# A two-helix minibinder against an Intrasporangiaceae phosphatase

A leucine in a loop of this Intrasporangiaceae phosphatase lies within reach of both helices of the starting design, a 78-residue minibinder. Around it, the site takes in the target's N-terminal loop and a helical face with both greasy and charged side chains. All structures here are computed, and every change in binding is a prediction rather than a measurement.

Target sequence: MPEPQSAPLAGRFPDGTFAGVLFDMDGTLINSTTAVVRSWLRWAEEFGVDPKALEHSHGMTSINTIRLVMADRPEADQLRAHARIREIELADVDDITALVGAREAFEELDRFGVPHAIVTSCERELAAVRIEAARLPRSTVVVTASDVSHGKPGPEPYELGASRLGLAPAECVVVEDATSGLVSGRAAGAGAVIAVLGTTPVEVLARDADVVLTSVGDIPWPTLVTGALADGTPARP

Starting binder: MSKRQAEQLIFLVKMFFKNMEQNSENIIALVRRARDNDDDDDDDDDDQRRQIAEQFERFVDVAGSFAKEIIEMIEKFQ

In silico complex, binder last:
Amino acid sequence: MPEPQSAPLAGRFPDGTFAGVLFDMDGTLINSTTAVVRSWLRWAEEFGVDPKALEHSHGMTSINTIRLVMADRPEADQLRAHARIREIELADVDDITALVGAREAFEELDRFGVPHAIVTSCERELAAVRIEAARLPRSTVVVTASDVSHGKPGPEPYELGASRLGLAPAECVVVEDATSGLVSGRAAGAGAVIAVLGTTPVEVLARDADVVLTSVGDIPWPTLVTGALADGTPARP
Amino acid sequence: MSKRQAEQLIFLVKMFFKNMEQNSENIIALVRRARDNDDDDDDDDDDQRRQIAEQFERFVDVAGSFAKEIIEMIEKFQ
């Protein structure tokens, strides 16, 4: 029985199929909202930072956030603060959960033999503990902030993600929930850029995505990826 | 409660409401889309109801987590 295809919130599904998938993590595959806010609030208290300074840091790496809000403090203090936020976040993953369709997407792509990776602005160790906390596969290929010189919205993270799968970016679909990640995937030359709904309005996502969907669970993998069709998928699609 | 504790609580409450507003706007957009859909296929209706329910479950989960944090912070001020 063919799986029904949900109508997109905006845009159109790309023509053709893709050899690989590159996923953003926070807001796309996992819910980390409250954990992030809690961690930074504790951090701000420890370092005497007014929490108001953190209101506009959404989408930034931890080190760039600290450079911004502690710009008037010595570099040694900034480095110590960076080490501390890493400790706080690493210790606090209890309410990190997989978002709708995230685990299922990985299971389906694995069954069809379709390469896929996580491309995250998290540092390496934090990415690993959050992947574990959300019960995503430990063997997942991951590109982290530690692996690149320039993060999203630059193209490097998604270029590296595709490279680690042995693919050109044009052979991959990027899945994202935030403008900076959509721009990053587009700049890398991804074959398609799919947005999923989170806190960013549909109209904003639609500016930089080929298609906007409600969740990862609405992505029609068998019709989107080549490996699912060519790969000995059970006789019943 | 100290000024510092009040500023922390204000920030947490601001982040709570900001997040809930953004999520509710997206849920409302889904509901309006379902209302305005001129394709009345039963499968489309089931998908739309499922999508709204899933987004509302996400909303409730995040709201609950923020509420817990706010309550715990208030209790520590005692």

Each mutant is made from, and compared with, the best design so far, called the template. Mutations always refer to the binder.

## 1. L30D

Leu30, in the binder's first helix, packs against the target's Leu9 and Leu197, the loop leucine that both helices reach. With aspartate in its place, predicted binding is greatly reduced, and the mutant has no reliable bound pose. The likely cause is that a short, charged side chain gives up the hydrophobic packing and finds nothing on either leucine to compensate for burying its charge.

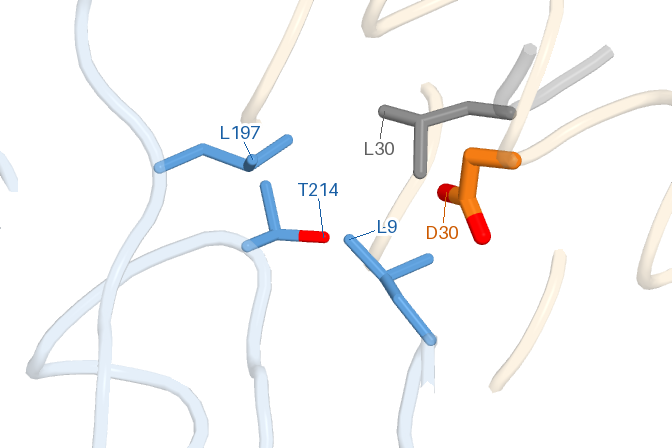
L30D beside the target's Leu9, Leu197 and Thr214, with the old side chain in gray, the new one in orange and target residues in blue. These views use one predicted model apiece and draw its polar contacts as dashes; a bond that most other predictions lack is treated as absent in the text.

## 2. Q8L + E69Y

The binder's Gln8 lies against the target's Leu41 and hydrogen-bonds to its Glu45, while Glu69, in the second helix, forms a salt bridge with the target's Arg38. The pair of mutations reduces predicted binding. Leu8 and Tyr69 still touch Leu41 and Arg38 respectively, but the hydrogen bond and salt bridge are gone. The binder's Lys14 also loses its salt bridge to the target's Glu55, and the binder's Phe11 trades the target's Leu54 for Lys52. Lost polar pairing plausibly explains the result, though the cost cannot be assigned to either mutation.

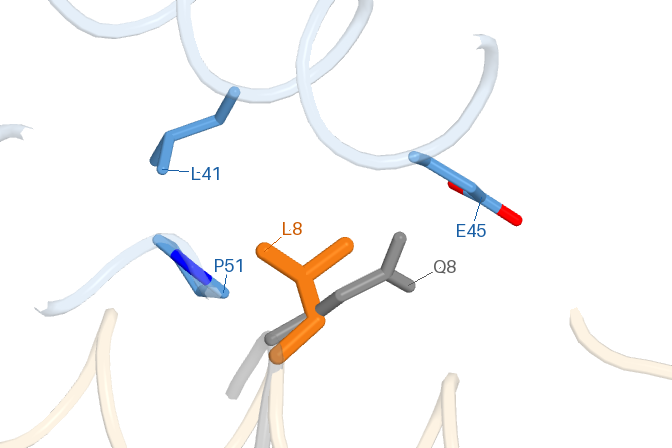
Q8L with the target's Leu41, Glu45 and Pro51.

## 3. L30W + E69W

Tryptophan replaces both Leu30, which rests on the target's Leu9 and Leu197, and Glu69, the partner of the target's Arg38. Predicted binding is sharply reduced, and no dependable complex emerges. An indole may be too bulky for the space between the leucines, and at position 69 it cannot supply a negative charge. Either problem could contribute.

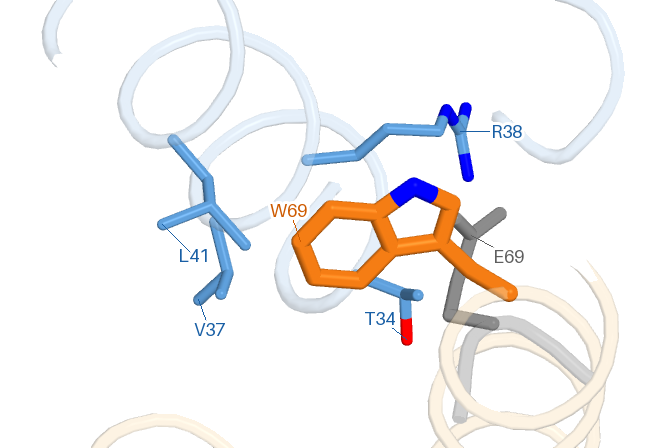
E69W, laid onto the template's pose, near the target's Thr34, Val37, Arg38 and Leu41.

## 4. L30Y + F66Y

This mutant changes Leu30 again, along with the binder's Phe66, whose ring sits on the target's Thr33 and Val37. The result is a large reduction in predicted binding, with the binder's placement left uncertain. Each tyrosine brings a hydroxyl to a largely nonpolar contact, and at position 30 it adds a rigid ring as well. Crowding or an unsatisfied hydroxyl is a reasonable guess, but the two sites are not tested separately.

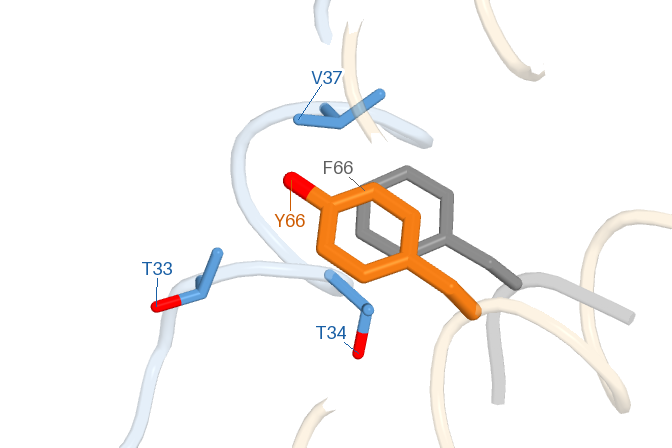
F66Y with the target's Thr33, Thr34 and Val37.

## 5. Q22F + F66R

Gln22 of the binder contacts the target's Thr199, and Phe66 covers the target's Thr33 and Val37. Here predicted binding is heavily reduced, and the model settles on no trustworthy pose. Arginine would put a positive charge on a hydrophobic spot close to the target's own Arg38, which seems unfavorable. The ring at position 22 may also fit poorly against the target loop.

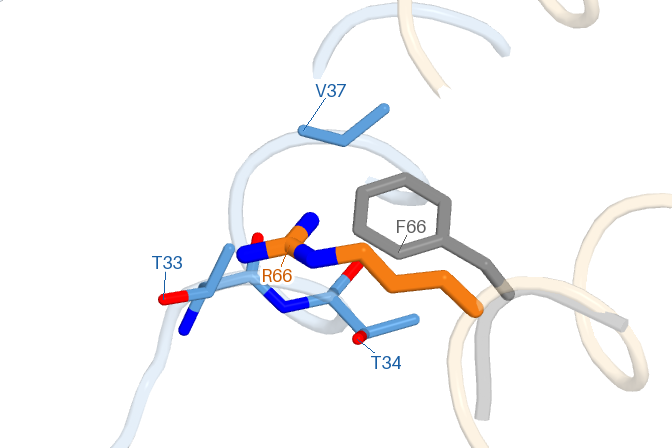
F66R, laid onto the template's pose, with the target's Thr33, Thr34 and Val37.

## 6. E54K + Q55R

In the binder's second helix, Glu54 lies on the target's Val100, and Gln55 packs against the target's Thr214 and hydrogen-bonds to its backbone. Making both basic leaves predicted binding much reduced, without a credible docked structure. Although the target's Asp218 is nearby, extra positive charge does not appear to suit this stretch. The new side chains may repel the binder's own Arg50 and Arg58, or sit badly on the mostly uncharged surface beneath them.

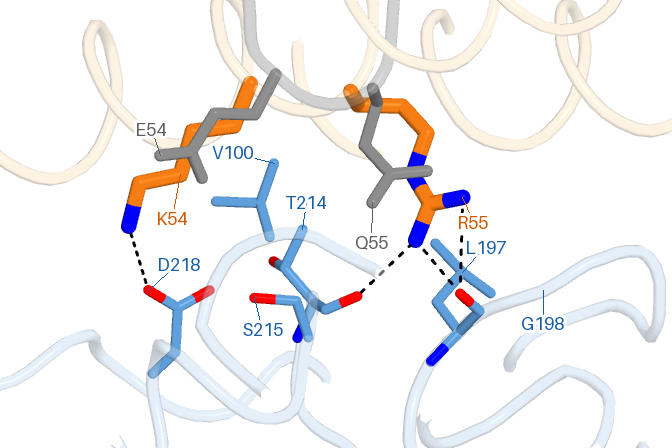
E54K + Q55R with the target's Val100, Leu197, Gly198, Thr214, Ser215 and Asp218.

## 7. V62T

The binder's Val62 only grazes the target's Asn31, Thr33 and Thr34. Threonine improves predicted binding, and this mutant becomes the template. Thr62 hydrogen-bonds to Asn31 and packs against Thr33. Threonine has nearly the shape of valine, with a hydroxyl in place of a methyl, so it probably gains a polar partner without demanding more room. As the only mutation, it can take the credit.

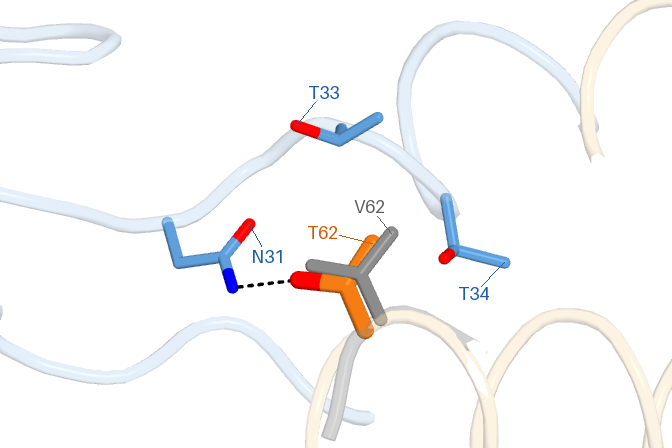
V62T with the target's Asn31, Thr33 and Thr34.

## 8. Q8T + Q51F

In the new template, the binder's Gln8 rests on the target's Leu41. Its Gln51 hydrogen-bonds to the target's Ser6 and Asp218 and lies against Thr214. Predicted binding is strongly reduced by the two mutations, and no convincing pose remains. Phenylalanine cannot make those hydrogen bonds and would press a nonpolar ring against a carboxylate. Threonine, shorter and less comfortable in a helix than glutamine, could share the blame.

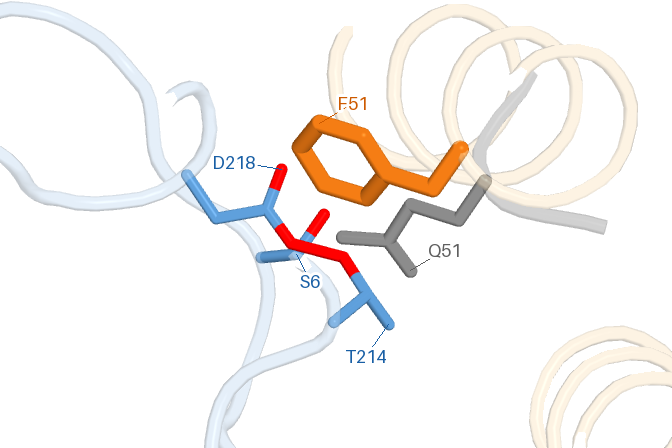
Q51F with the target's Ser6, Thr214 and Asp218.

## 9. R4E + R33I

The binder's Arg4 now just brushes the target's Glu45, while its Arg33 packs on the target's Leu9 and hydrogen-bonds to that residue's backbone. Predicted binding is essentially unchanged, so the template stays. Glu4 makes no lasting contact, and Ile33 keeps the packing on Leu9 without the hydrogen bond. Unless opposing effects cancel, neither arginine's charge seems to matter much.

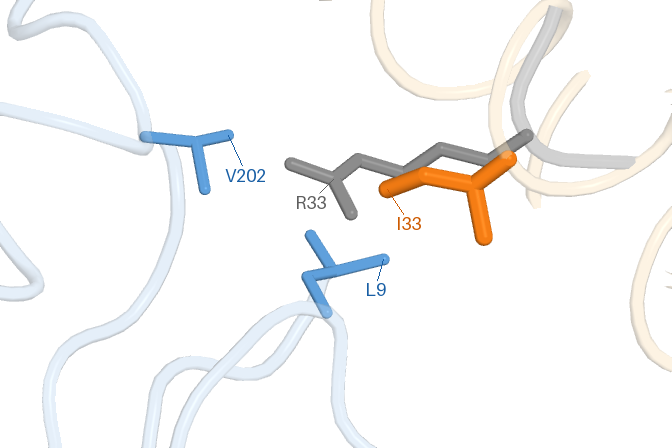
R33I with the target's Leu9 and Val202.

## 10. N23L + Q51N

Asn23 of the binder is in marginal contact with the target's Gly198 and Thr199, and Gln51 reaches the target's Ser6, Thr214 and Asp218. The mutant shows no real change in predicted binding and is not carried forward. Leu23 only skims Gly198, and the binder's Leu30 slips off the target's Leu197. Asn51 loses Ser6 but keeps the packing on Thr214 and the hydrogen bond to Asp218, so the shorter amide seems able to do much of glutamine's job.

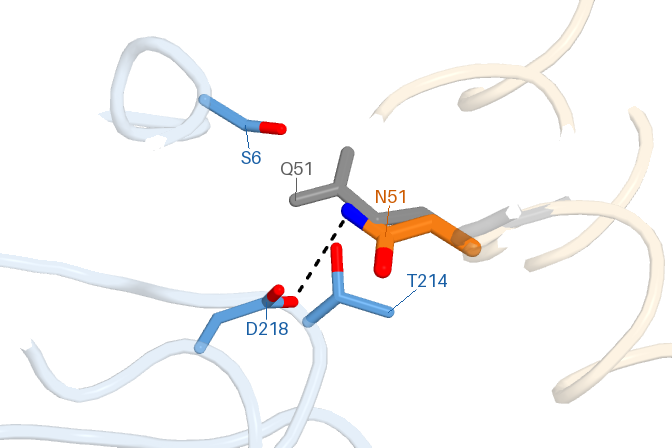
Q51N with the target's Ser6, Thr214 and Asp218.

## 11. F66A

This mutation removes the ring that the binder's Phe66 lays on the target's Thr33 and Val37. Predicted binding is reduced. Ala66 scarcely reaches the target's Thr34. The binder's Phe16 picks up contacts with Thr34 and Val37, while its Phe11 loses touch with the target's Glu55. Phe16 apparently makes up for the missing ring only in part. Taken with the tyrosine and arginine mutants, this suggests that position 66 needs both bulk and nonpolar character.

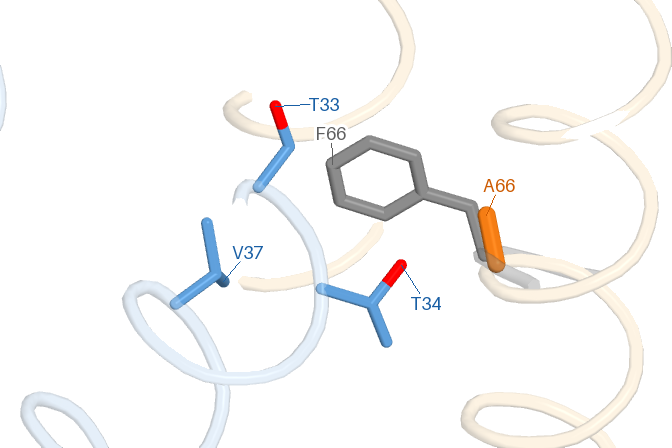
F66A with the target's Thr33, Thr34 and Val37.

## 12. Q55M + S65N

The binder's Gln55 packs on the target's Thr214 and bonds to its backbone, and Ser65 touches the target's Thr34. Together the mutations improve predicted binding, and both enter the template. Met55 gives up the hydrogen bond but spans the target's Thr214 and Leu197. Asn65 keeps Thr34 and extends to the target's Asp95, and the binder's Phe66 now meets Thr34 too. Hydrophobic cover on Leu197 is an attractive explanation, though the longer reach at position 65 may matter as much.

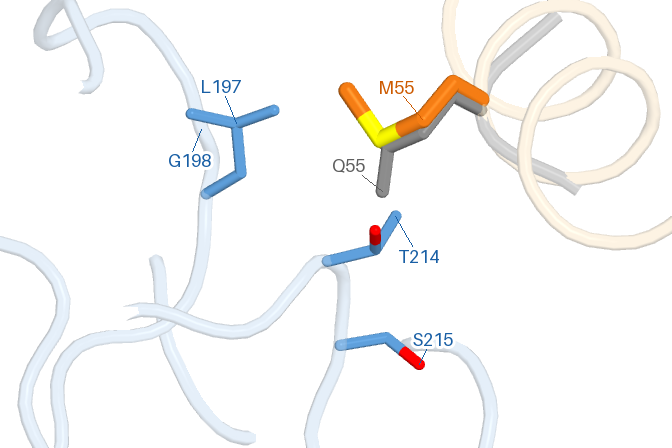
Q55M with the target's Leu197, Gly198, Thr214 and Ser215.

## 13. N23L + M55F

The binder's Asn23 still hovers at the edge of the target's Gly198 and Thr199, and Met55 lies across the target's Leu197 and Thr214. Predicted binding is improved, making this the template. Leu23 now packs on Thr199, and Phe55 on Leu197 and Gly198. Elsewhere, the binder's Glu54 no longer sits near the like-charged target Asp218, Gln51 loses its bond to the target's Ser6, and Thr62 leaves the target's Thr33.

N23L brought no gain in mutant 10, which points toward the phenylalanine, whose flat ring could lie well on a glycine-containing loop. Neither mutation is isolated, however, and they may work together.

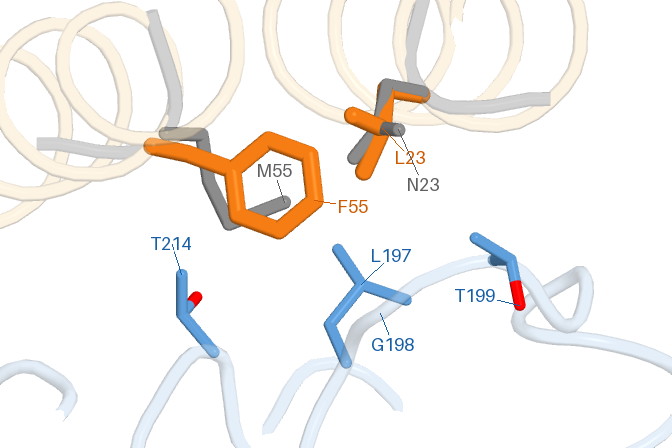
N23L + M55F with the target's Leu197, Gly198, Thr199 and Thr214.

## 14. R33I + Q51N

The binder's Arg33 here packs on the target's Leu9 and hydrogen-bonds to the backbone of Pro8 and Leu9. Gln51 contacts the target's Thr214 and bonds to Asp218. With both replaced, predicted binding stays about the same, and the template is kept. Ile33 retains only the packing on Leu9, while Asn51 holds Thr214 and Asp218 and adds a hydrogen bond to the target's Ser6. As in mutants 9 and 10, these substitutions appear to be tolerated.

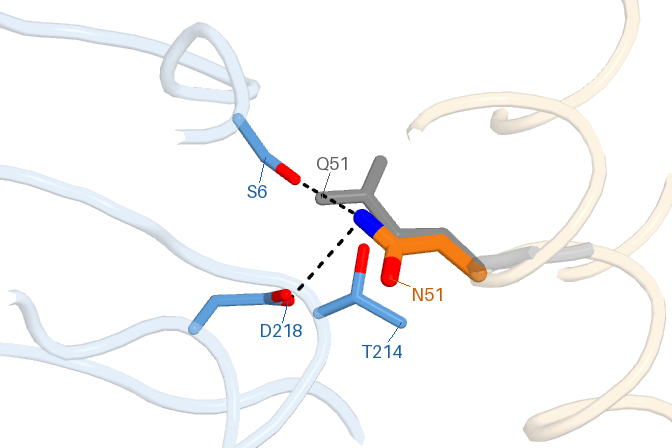
Q51N in the updated template, with the target's Ser6, Thr214 and Asp218.

## 15. V60A

Val60, in the binder's second helix, has no persistent contact with the target. Trimming it leaves predicted binding effectively unchanged, and the mutation is not kept. Ala60 is likewise out of contact, which probably explains the result. A new contact between the binder's Asn19 and the target's Thr33 brings no evident benefit.

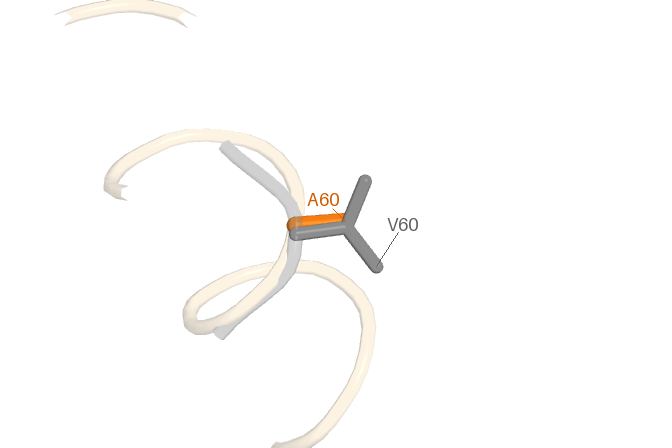
V60A, with no target residue close enough to be drawn.

## The final design

The best design is mutant 13, which differs from the start by N23L + Q55F + V62T + S65N. Its predicted binding is greatly improved over the starting binder, and its interface is modelled with confidence.

Final binder: MSKRQAEQLIFLVKMFFKNMEQLSENIIALVRRARDNDDDDDDDDDDQRRQIAEFFERFVDTAGNFAKEIIEMIEKFQ

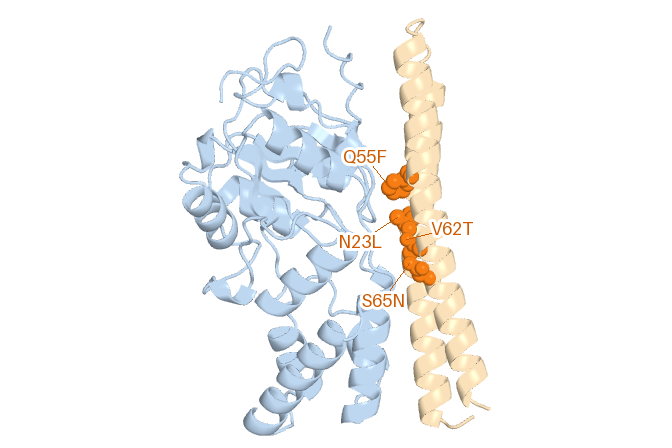
The final complex, with the target in pale blue, the binder in pale orange and the side chains that differ from the start as orange spheres.

## What the target wants

The predictions favor hydrophobic cover on two patches. Around the target's Leu9 and Leu197 and the adjoining loop, the best design places leucine at binder position 30, phenylalanine at 55 and leucine at 23. On the target's helical face, it keeps the binder's Phe66 over Thr33 and Val37. The binder's Phe11, Leu12 and Met15 extend this second patch, but are never varied.

Around these patches, the predictions favor polar side chains with a matching partner: threonine at binder position 62 for the target's Asn31, and either amide at 51 for its Asp218. Gln8, Asn65 and Glu69 of the binder also look worth keeping, although the evidence comes only from paired mutations. Binder positions 4, 33 and 60 tolerate the replacements tried.

The clearest things to avoid in the binder are aspartate at 30 and loss of the ring at 66. Less certainly, because they come in pairs, the predictions also disfavor large aromatics at 30, 22, 51 or 69, tyrosine or arginine at 66, and basic residues at both 54 and 55.